# Designing an antibody Fv against RsfS

The target is ribosomal silencing factor RsfS from Mesoaciditogaceae.

Target sequence: MSTLRKICDEILKEEDPNLVLLKMKGLSYLTDYFVIVTANSNVNMRSIRDRILEILKAANHHVIFYDKGDDHDWMIIDAGEMVIHIFTKQAREFYDIESLWSDTDRLDPKEV

Starting Fv, numbered sequentially along each chain: VH: EVQLQQSGTVLARPGASVKMSCEASGYKGISLVMHWVKQRPGQGLEWIGAINRKKGITSYIQKFKGKAKLTAVTSTTSVYMELSSLTNEDSAVYYCTLMSIILDIFYWGQGTLVTVSA VL: EIVLTQSPVTLSVTPGDSVSLSCRASRDISPFLHWFQQTSHESPRLLIKYRRNLHSGIPSRFSGSGSGTDFTLSINSVETEDFGMYFCQQVRNILVTFGGGTKLEIK

Folding the sequences together gives this model.
């Protein structure tokens, strides 16, 4: 099971994560995948972040940077080949980042 | 290459309203958040607010709520800012800027000079 | 609202000097801090993104450091084209703010 699949499976344990997985088409050195999830509170955001970080650590997967602390409406984890975005609902609606790839294939999290 | 073209200099009287535009070229079919920034002569940069061009959702800093109104036309890349109840304090250069903290995109328009005088 | 406080307000130097400009945030914003340069009659130009990452095309004499609430822009060996205004910007949340700026001027 890929590290990406393990992360998606962990996120899907949330009550209403609105998980979206985007393939970046491999055209940029920035990243290959976006993982986008909605958290219901700042505490929930930190919990999701920490669980994802543990999965990456267990897989010996390098983390370039991640948001520390609290009081975020948007956290990221940059793991190189994937970037995980954790939003509050309000911030997710405002930034609407998944619509930037409306013609990009949206991946099924259970098939990666 | 992305370019942000802003509308031209505006001369206005106190109490009037002005509407200025910002149009992105070289960047098509993508919904991005357009930000607006005010700069008075010799002063720093003030963020006014931003609009999601596709959904029309806006956010303003408290100082500019009721002063500035951002709108977008979904069929174009143009965003508009209207400033109402103008005073001398509104005399400034107004920049639009296209920022995507995810796509590493940072572009600024050339600015629109607004001069409010009696 | 997150407040950014820049210091000094004005810094007078001669070409060749090395300088550091400070930006302090009212709360933790790491890594969501950017640095911009503005010379006369031009729109601001991005120098440093995410507190320390040099933007494409920016000379290596510019560097950024810091975390949490305290951030620094450094210019190693100031050149004549570097004189102008420098602003920090936070993008931690929807409400974006700028610092008041530091004017770098020739002595």
């Amino acid at each position: 099971m890929s590290t990406l699949r393990k992360i998606c499976d962990e996120i899907l344990k949330e009550e209403d994560p609105n998980l979206v997985l985007l393939k970046m088409k491999g055209l940029s050195y920035l990243t290959d995948y976006f993982v986008i999830v909605t958290a219901n509170s700042n505490v929930n955001m930190r919990s999701i972040r920490d669980r994802i970080l543990e999965i990456l650590k267990a897989a010996n997967h390098h983390v370039i940077f991640y948001d520390k602390g609290d009081d975020h409406d948007w956290m990221i984890i940059d793991a190189g080949e994937m970037v995980i975005h954790i939003f509050t609902k309000q911030a997710r609606e405002f930034y609407d980042i998944e619509s930037l790839w409306s013609d990009t294939d949206r991946l099924d999290p259970k098939e990666v | 290459e992305v370019q942000l073209q802003q509308s031209g200099t505006v001369l206005a009287r106190p109490g009037a309203s002005v509407k200025m535009s910002c149009e992105a070229s070289g960047y098509k079919g993508i919904s991005l958040v357009m930000h607006w920034v005010k700069q008075r002569p010799g002063q720093g940069l003030e963020w006014i607010g931003a609009i999601n061009r596709k959904k029309g959702i806006t956010s303003y800093i408290q100082k500019f709520k009721g002063k500035a109104k951002l709108t977008a036309v979904t069929s174009t890349t143009s965003v508009y800012m209207e400033l109402s109840s103008l005073t001398n304090e509104d005399s400034a250069v107004y920049y639009c800027t296209l920022m995507s903290i995810i796509l590493d995109i940072f572009y600024w328009g050339q600015g629109t000079l607004v001069t409010v005088s009696a | 609202e997150i407040v950014l406080t820049q210091s000094p307000v004005t810094l007078s130097v001669t070409p060749g000097d090395s300088v550091s400009l400070s930006c302090r945030a009212s709360r933790d914003i790491s890594p969501f801090l950017h640095w911009f340069q503005q010379t006369s009659h031009e729109s601001p130009r991005l120098l440093i993104k995410y507190r320390r990452n040099l933007h494409s095309g920016i000379p290596s004499r510019f560097s950024g450091s810091g975390s949490g609430t305290d951030f620094t822009l450094s210019i190693n060996s100031v050149e004549t084209e570097d004189f102008g205004m420098y602003f920090c910007q936070q993008v931690r949340n929807i409400l974006v703010t700028f610092g008041g700026g530091t004017k770098l001027e020739i002595k």

All structures and binding outcomes here are computed predictions, not measurements.

## Heavy CDR-H1 and neighboring loops

Design 1. What does heavy S31N + heavy N52E + light F32N do to the starting Fv, which has no reliable placement on the target and so no assignable contacts?

Prediction: The calculation disfavors it. Placement remains uncertain, so contacts cannot explain the decline. The starting Fv stays as the parent sequence, the best so far, on which the next design is built.

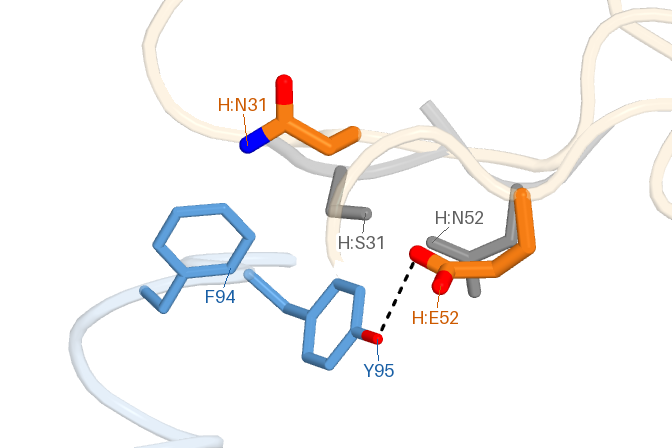
Heavy N52E + heavy S31N near target F94 and Y95, with the old binder overlaid on the new pose, old side chains gray, new ones orange and target residues blue. These views use one predicted model apiece and draw its polar contacts as dashes; only those that persist from model to model count as bonds in the text.

Design 2. How does heavy I30L + heavy S31A + heavy L32I fare, at three consecutive CDR-H1 positions without known partners?

Prediction: It is neither favored nor disfavored. These mild changes of shape and polarity leave the pose unresolved and are not kept.

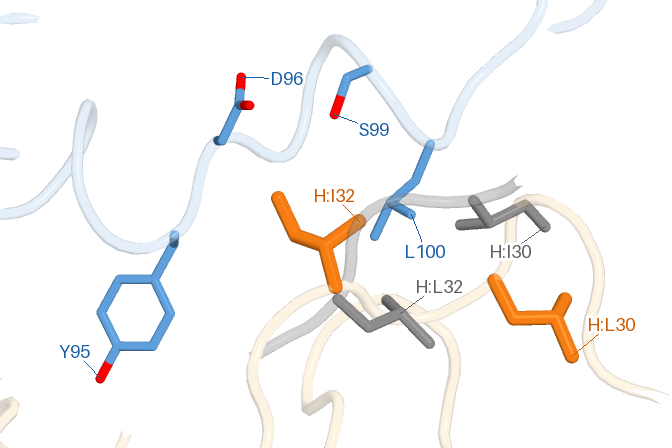
Heavy I30L + heavy L32I, overlaid on the new pose near target Y95, D96, S99 and L100.

Design 3. What follows from heavy S31P + heavy I102L, in CDR-H1 and CDR-H3, where neither old residue has a defined contact?

Prediction: The result is about level with the parent sequence, which stays. Proline restricts the backbone and leucine moves a side-chain branch, but no dependable pose emerges.

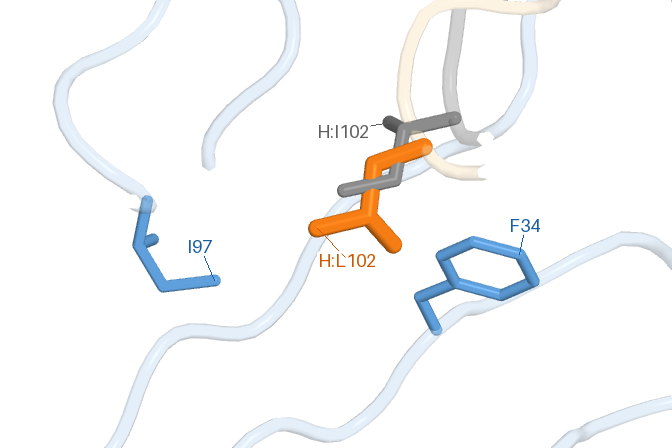
Heavy I102L, overlaid on the new pose beside target F34 and I97.

Design 4. Does heavy I30K + heavy L32K matter, putting positive charges in place of two CDR-H1 hydrophobic residues with no assigned partners?

Prediction: The calculation has no real preference. The Fv still cannot be placed reliably, and neither lysine is carried forward.

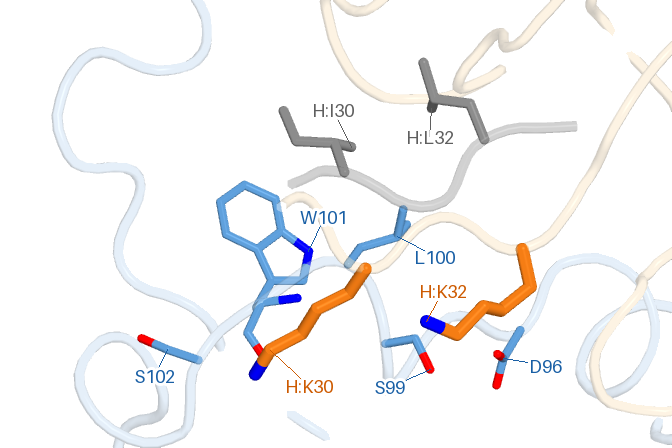
Heavy I30K + heavy L32K near target D96, S99, L100 and W101.

Design 5. What about heavy I102L + light R27Y, at CDR-H3 and CDR-L1 positions whose contacts are unknown?

Prediction: Little changes, and the parent sequence stands. The pose is too uncertain to show what the leucine or tyrosine touches.

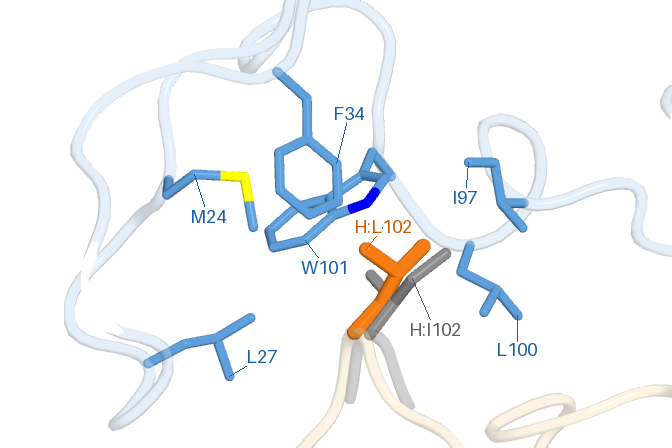
Heavy I102L, overlaid on the new pose among target F34, I97, L100 and W101.

Design 6. How does heavy S31Q + light P31A compare, altering the first CDR of each chain where no contacts are established?

Prediction: Neither version is clearly favored. A longer polar side chain and a freer backbone bring no settled pose, and both replacements are dropped.

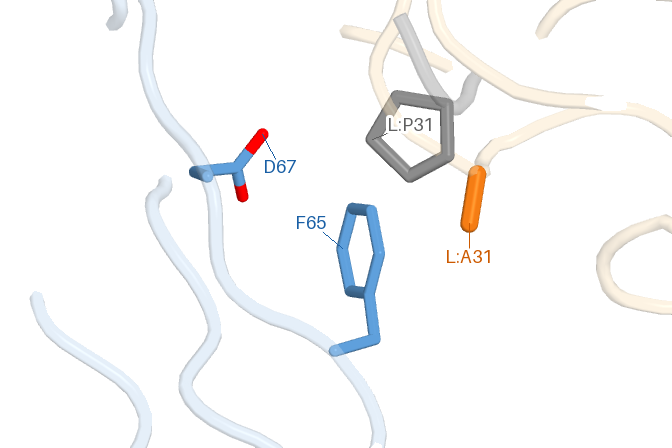
Light P31A near target F65 and D67.

## Around CDR-H2

Design 7. What happens with heavy V33R + heavy S59Y, which enlarges two residues in CDR-H1 and CDR-H2 that lack defined partners?

Prediction: The pair is disfavored by the calculation and discarded. Without a trustworthy pose, the cause remains open.

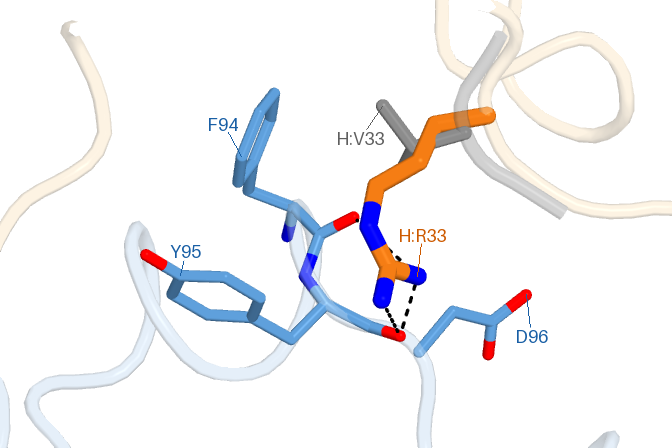
Heavy V33R, overlaid on the new pose near target F94, Y95 and D96.

Design 8. What comes of heavy V33I + heavy K54R + heavy K55R, three conservative replacements in the same two loops, again with no known contacts?

Prediction: The calculation favors this design, which becomes the parent sequence. A pose is now defined: heavy I33 rests against target F94, heavy R54 forms a salt bridge with target D96, and heavy R55 lies against that same aspartate. Isoleucine adds nonpolar surface, and arginine offers a carboxylate more hydrogen-bond donors than lysine does. Either may help, but no replacement is isolated.

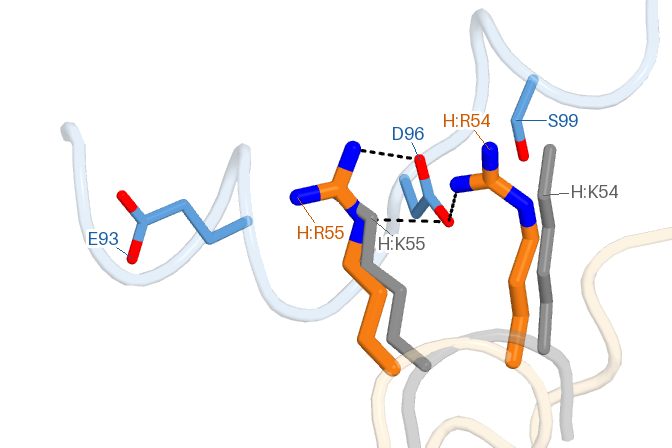
Heavy K54R + heavy K55R with target E93, D96 and S99.

Design 9. Heavy A50 grazes target F94, and light R27 makes a salt bridge with target D71. What does heavy A50P + light R27S do?

Prediction: It is disfavored and not kept. The pose becomes uncertain again. Serine cannot replace the charge pair, and proline may distort the base of CDR-H2, so either could be responsible.

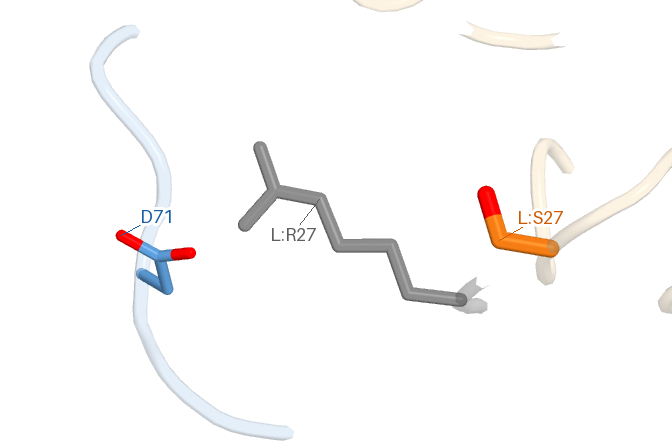
Light R27S beside target D71.

Design 10. How does heavy R54N + heavy I57G fare, given that the arginine pairs with target D96 and the isoleucine leans on target E93 and F94?

Prediction: The calculation strongly disfavors it, leaving the parent sequence in place. No reliable pose survives. Removing both a charge and a nonpolar side chain plausibly costs CDR-H2 much of its modelled grip.

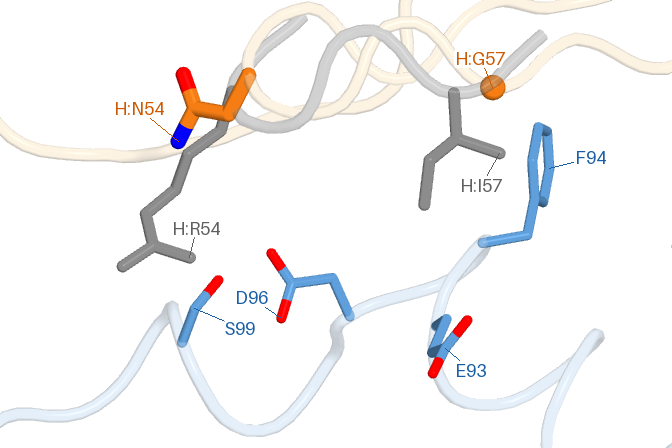
Heavy R54N + heavy I57G with target E93, F94, D96 and S99.

## CDR-H3 and the light-chain loops

Design 11. Heavy I102 sits among target F34, W74, I97 and W101, while heavy R54 pairs with target D96. What is the effect of heavy R54S + heavy I102L?

Prediction: The parent sequence is favored over this design, whose placement is unresolved. Loss of the salt bridge is a likely contributor, although leucine may also fit the hydrophobic patch differently.

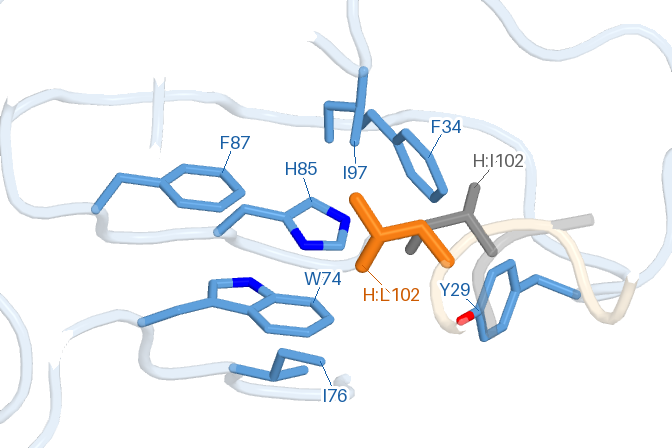
Heavy I102L among target F34, W74, I76 and I97.

Design 12. What about heavy R54L + heavy I102L + light N93H, changing those same heavy-chain contacts and a CDR-L3 residue whose backbone hydrogen-bonds to target Y95?

Prediction: This combination is strongly disfavored and set aside. Its contacts cannot be assigned. Leucine at heavy 54 has no charge to offer target D96, which may matter, but the three effects cannot be separated.

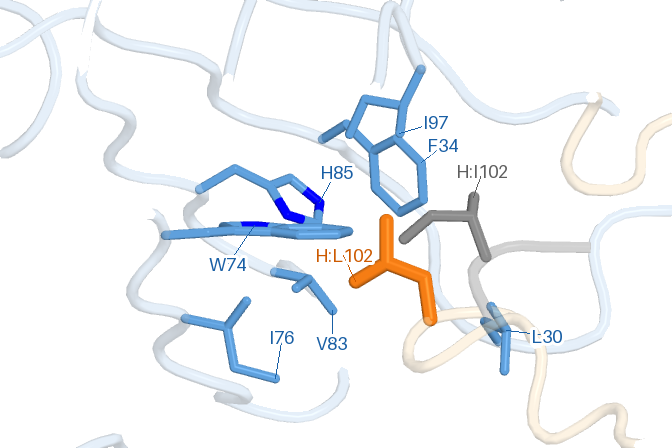
Heavy I102L near target F34, W74, H85 and I97.

Design 13. Heavy G29 has no consistent partner, light F32 lies against target I76, and the light N93 backbone bonds to target Y95. How does heavy G29Y + light F32Y + light N93D compare?

Prediction: It is strongly favored by the calculation, and all three replacements enter the parent sequence. Light Y32 touches and hydrogen-bonds to target D67. Heavy Y29 finds no steady partner, and light D93 sits near target D73, a potentially repulsive pairing.

Elsewhere, heavy N52 gains a hydrogen bond to target D96. Light R92 trades its salt bridge with target D67 and its bond to the target W74 backbone for bonds to the backbone of target D70 and D71. The hydroxyl of light Y32 and this rearrangement may explain the gain, though not every replacement need be helpful.

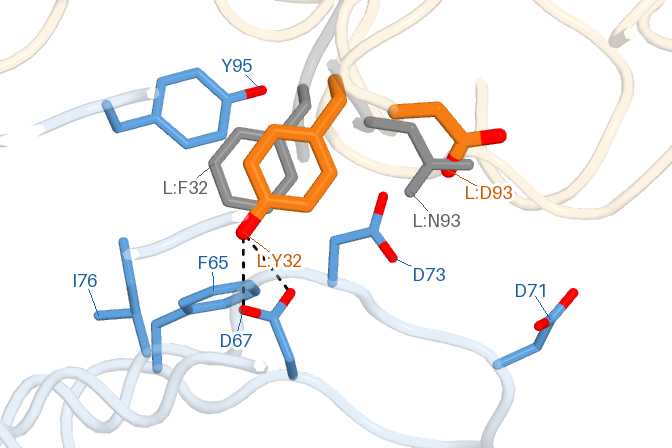
Light F32Y + light N93D with target D67, D73, I76 and Y95.

Design 14. Heavy I102 contacts target F34, W74 and W101, light P31 meets target F65, and light R92 hydrogen-bonds to target H72 and the backbone of target D70 and D71. What follows from heavy I102L + light P31K + light R92Q?

Prediction: The calculation disfavors the set, so it is dropped. Heavy L102 keeps target F34 and W74 but exchanges W101 for I97, and light K31 still meets target F65. Light Q92 retains only the bond to target H72. The shorter, neutral glutamine may hold this acidic loop less well, though the other replacements could share the cost.

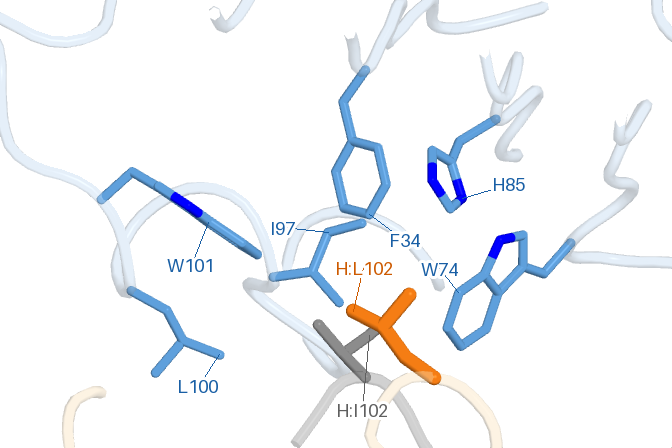
Heavy I102L among target F34, W74, I97 and W101.

## The heavy chain along target F94 to L100

Design 15. Heavy N52 hydrogen-bonds to target D96 and the backbone of target F94, a residue that heavy T58 only brushes. What does heavy N52K + heavy T58G do?

Prediction: It is heavily disfavored, and the parent sequence stays. The Fv loses its defined placement. Lysine probably cannot reproduce the compact bonding geometry of asparagine, and glycine may loosen CDR-H2.

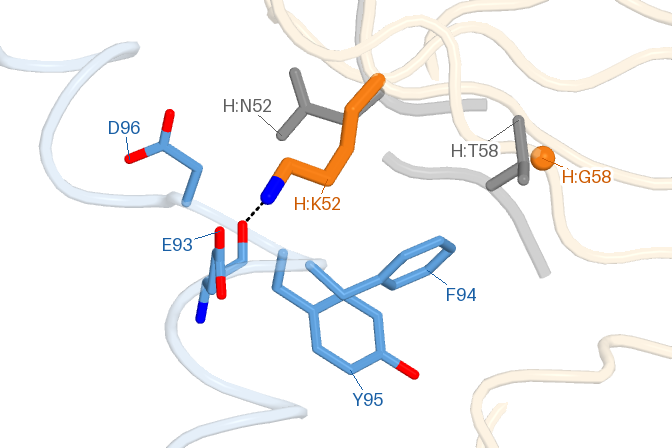
Heavy N52K + heavy T58G with target E93, F94, Y95 and D96.

Design 16. Heavy R54 pairs with target D96 and touches S99, while light Y32 bonds to target D67. How does heavy R54S + light Y32F fare?

Prediction: The parent sequence is favored by a wide margin. The new design has no dependable pose, perhaps because each chain loses a group that engaged a target aspartate.

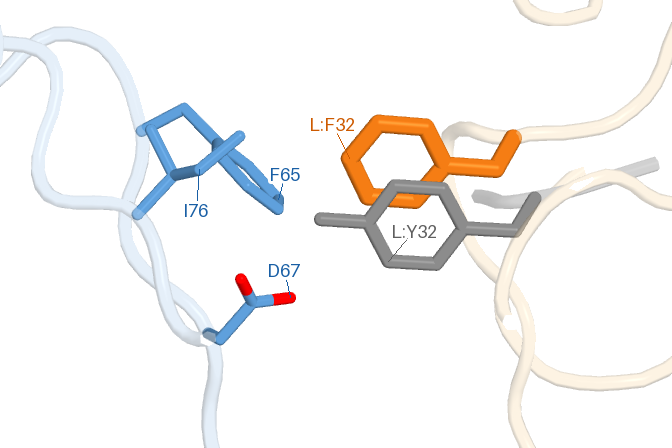
Light Y32F near target F65, D67 and I76.

Design 17. Heavy I30 makes glancing contact with target L100, and heavy S100 in CDR-H3 has no regular partner. What comes of heavy I30K + heavy S100Q?

Prediction: The calculation favors the pair, and both join the parent sequence. Heavy K30 only skims target S99, while heavy Q100 settles against target L100. Heavy S31 gains contact with target D96 and L100, including a hydrogen bond to the D96 backbone, and heavy S59 loses contact with target F94. Better coverage around target L100 is a plausible reason. Heavy I30K also appeared in design 4, without benefit, but in too different a setting to assign credit here.

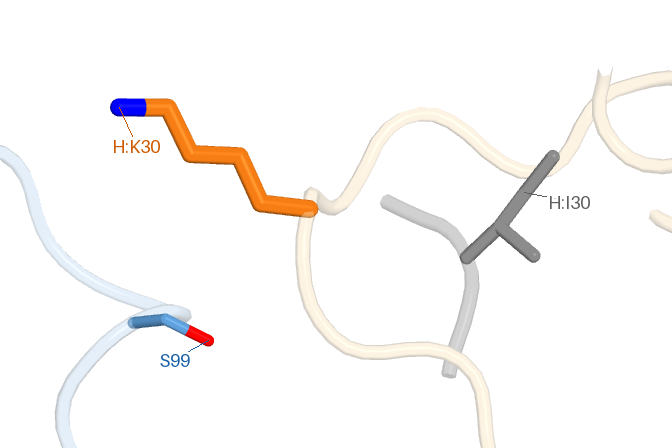
Heavy I30K, overlaid on the new pose beside target S99.

Design 18. Heavy R54 engages target D96 and S99, heavy Q100 meets target L100, and light P31 rests on target F65. What is the effect of heavy R54L + heavy Q100E + light P31W?

Prediction: The design is strongly disfavored and not adopted. Heavy E100 and light W31 keep their predecessors' partners, but heavy L54 scarcely reaches target D96 and S99. Heavy S31 and N52 also lose their hydrogen bonds to target D96, although heavy I101 gains contact with target W74. The likeliest cause is disruption of the network around target D96, possibly compounded by the added negative charge.

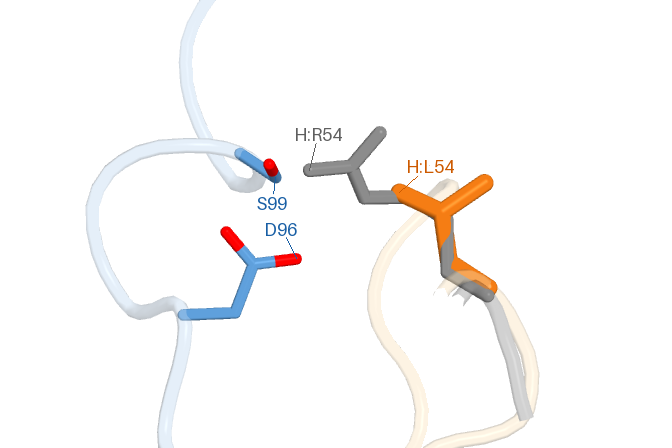
Heavy R54L with target D96 and S99.

## The whole interface

Design 17 is the best overall and is strongly favored over the starting Fv, with a confidently predicted interface. It carries heavy G29Y + I30K + V33I + K54R + K55R + S100Q and light F32Y + N93D.

Final sequence: VH: EVQLQQSGTVLARPGASVKMSCEASGYKYKSLIMHWVKQRPGQGLEWIGAINRRRGITSYIQKFKGKAKLTAVTSTTSVYMELSSLTNEDSAVYYCTLMQIILDIFYWGQGTLVTVSA VL: EIVLTQSPVTLSVTPGDSVSLSCRASRDISPYLHWFQQTSHESPRLLIKYRRNLHSGIPSRFSGSGSGTDFTLSINSVETEDFGMYFCQQVRDILVTFGGGTKLEIK

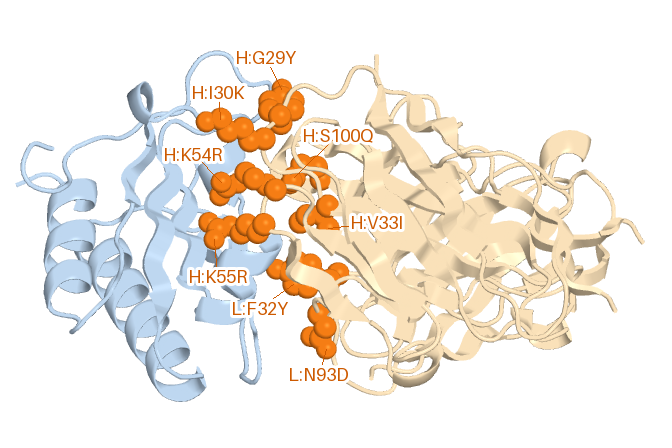
The final complex, with the target pale blue, the binder pale orange and side chains that differ from the start as orange spheres.

The predictions favor positive charges and hydrogen-bond donors around target D96. In the final model, heavy R54 and R55 both form salt bridges with it, heavy N52 hydrogen-bonds to it, and heavy S31 bonds to its backbone.

Nearby hydrophobic surfaces are matched mostly by nonpolar side chains. Heavy I33, A50 and I57 and light I94 gather around target F94. Heavy I102 fits among target F34, W74, I97, L100 and W101, while heavy Y29, Q100 and L103 help cover target L100.

Along the acidic loop from target D67 to D73, the predictions again favor donors and positive charge: light Y32 for target D67, light R27 for target D71, and light R92 for target H72 and the adjoining backbone. Light D93 faces a like charge, and its own value is unresolved.

The clearest thing to avoid is a neutral residue in place of heavy R54, since every design with asparagine, serine or leucine there is disfavored. The calculation also disfavors designs that put a charge at heavy 52, introduce glycine or proline into CDR-H2, or strip the established light-chain donors. Because replacements always come in groups, these predicted preferences are firmer for patches of the interface than for any single residue.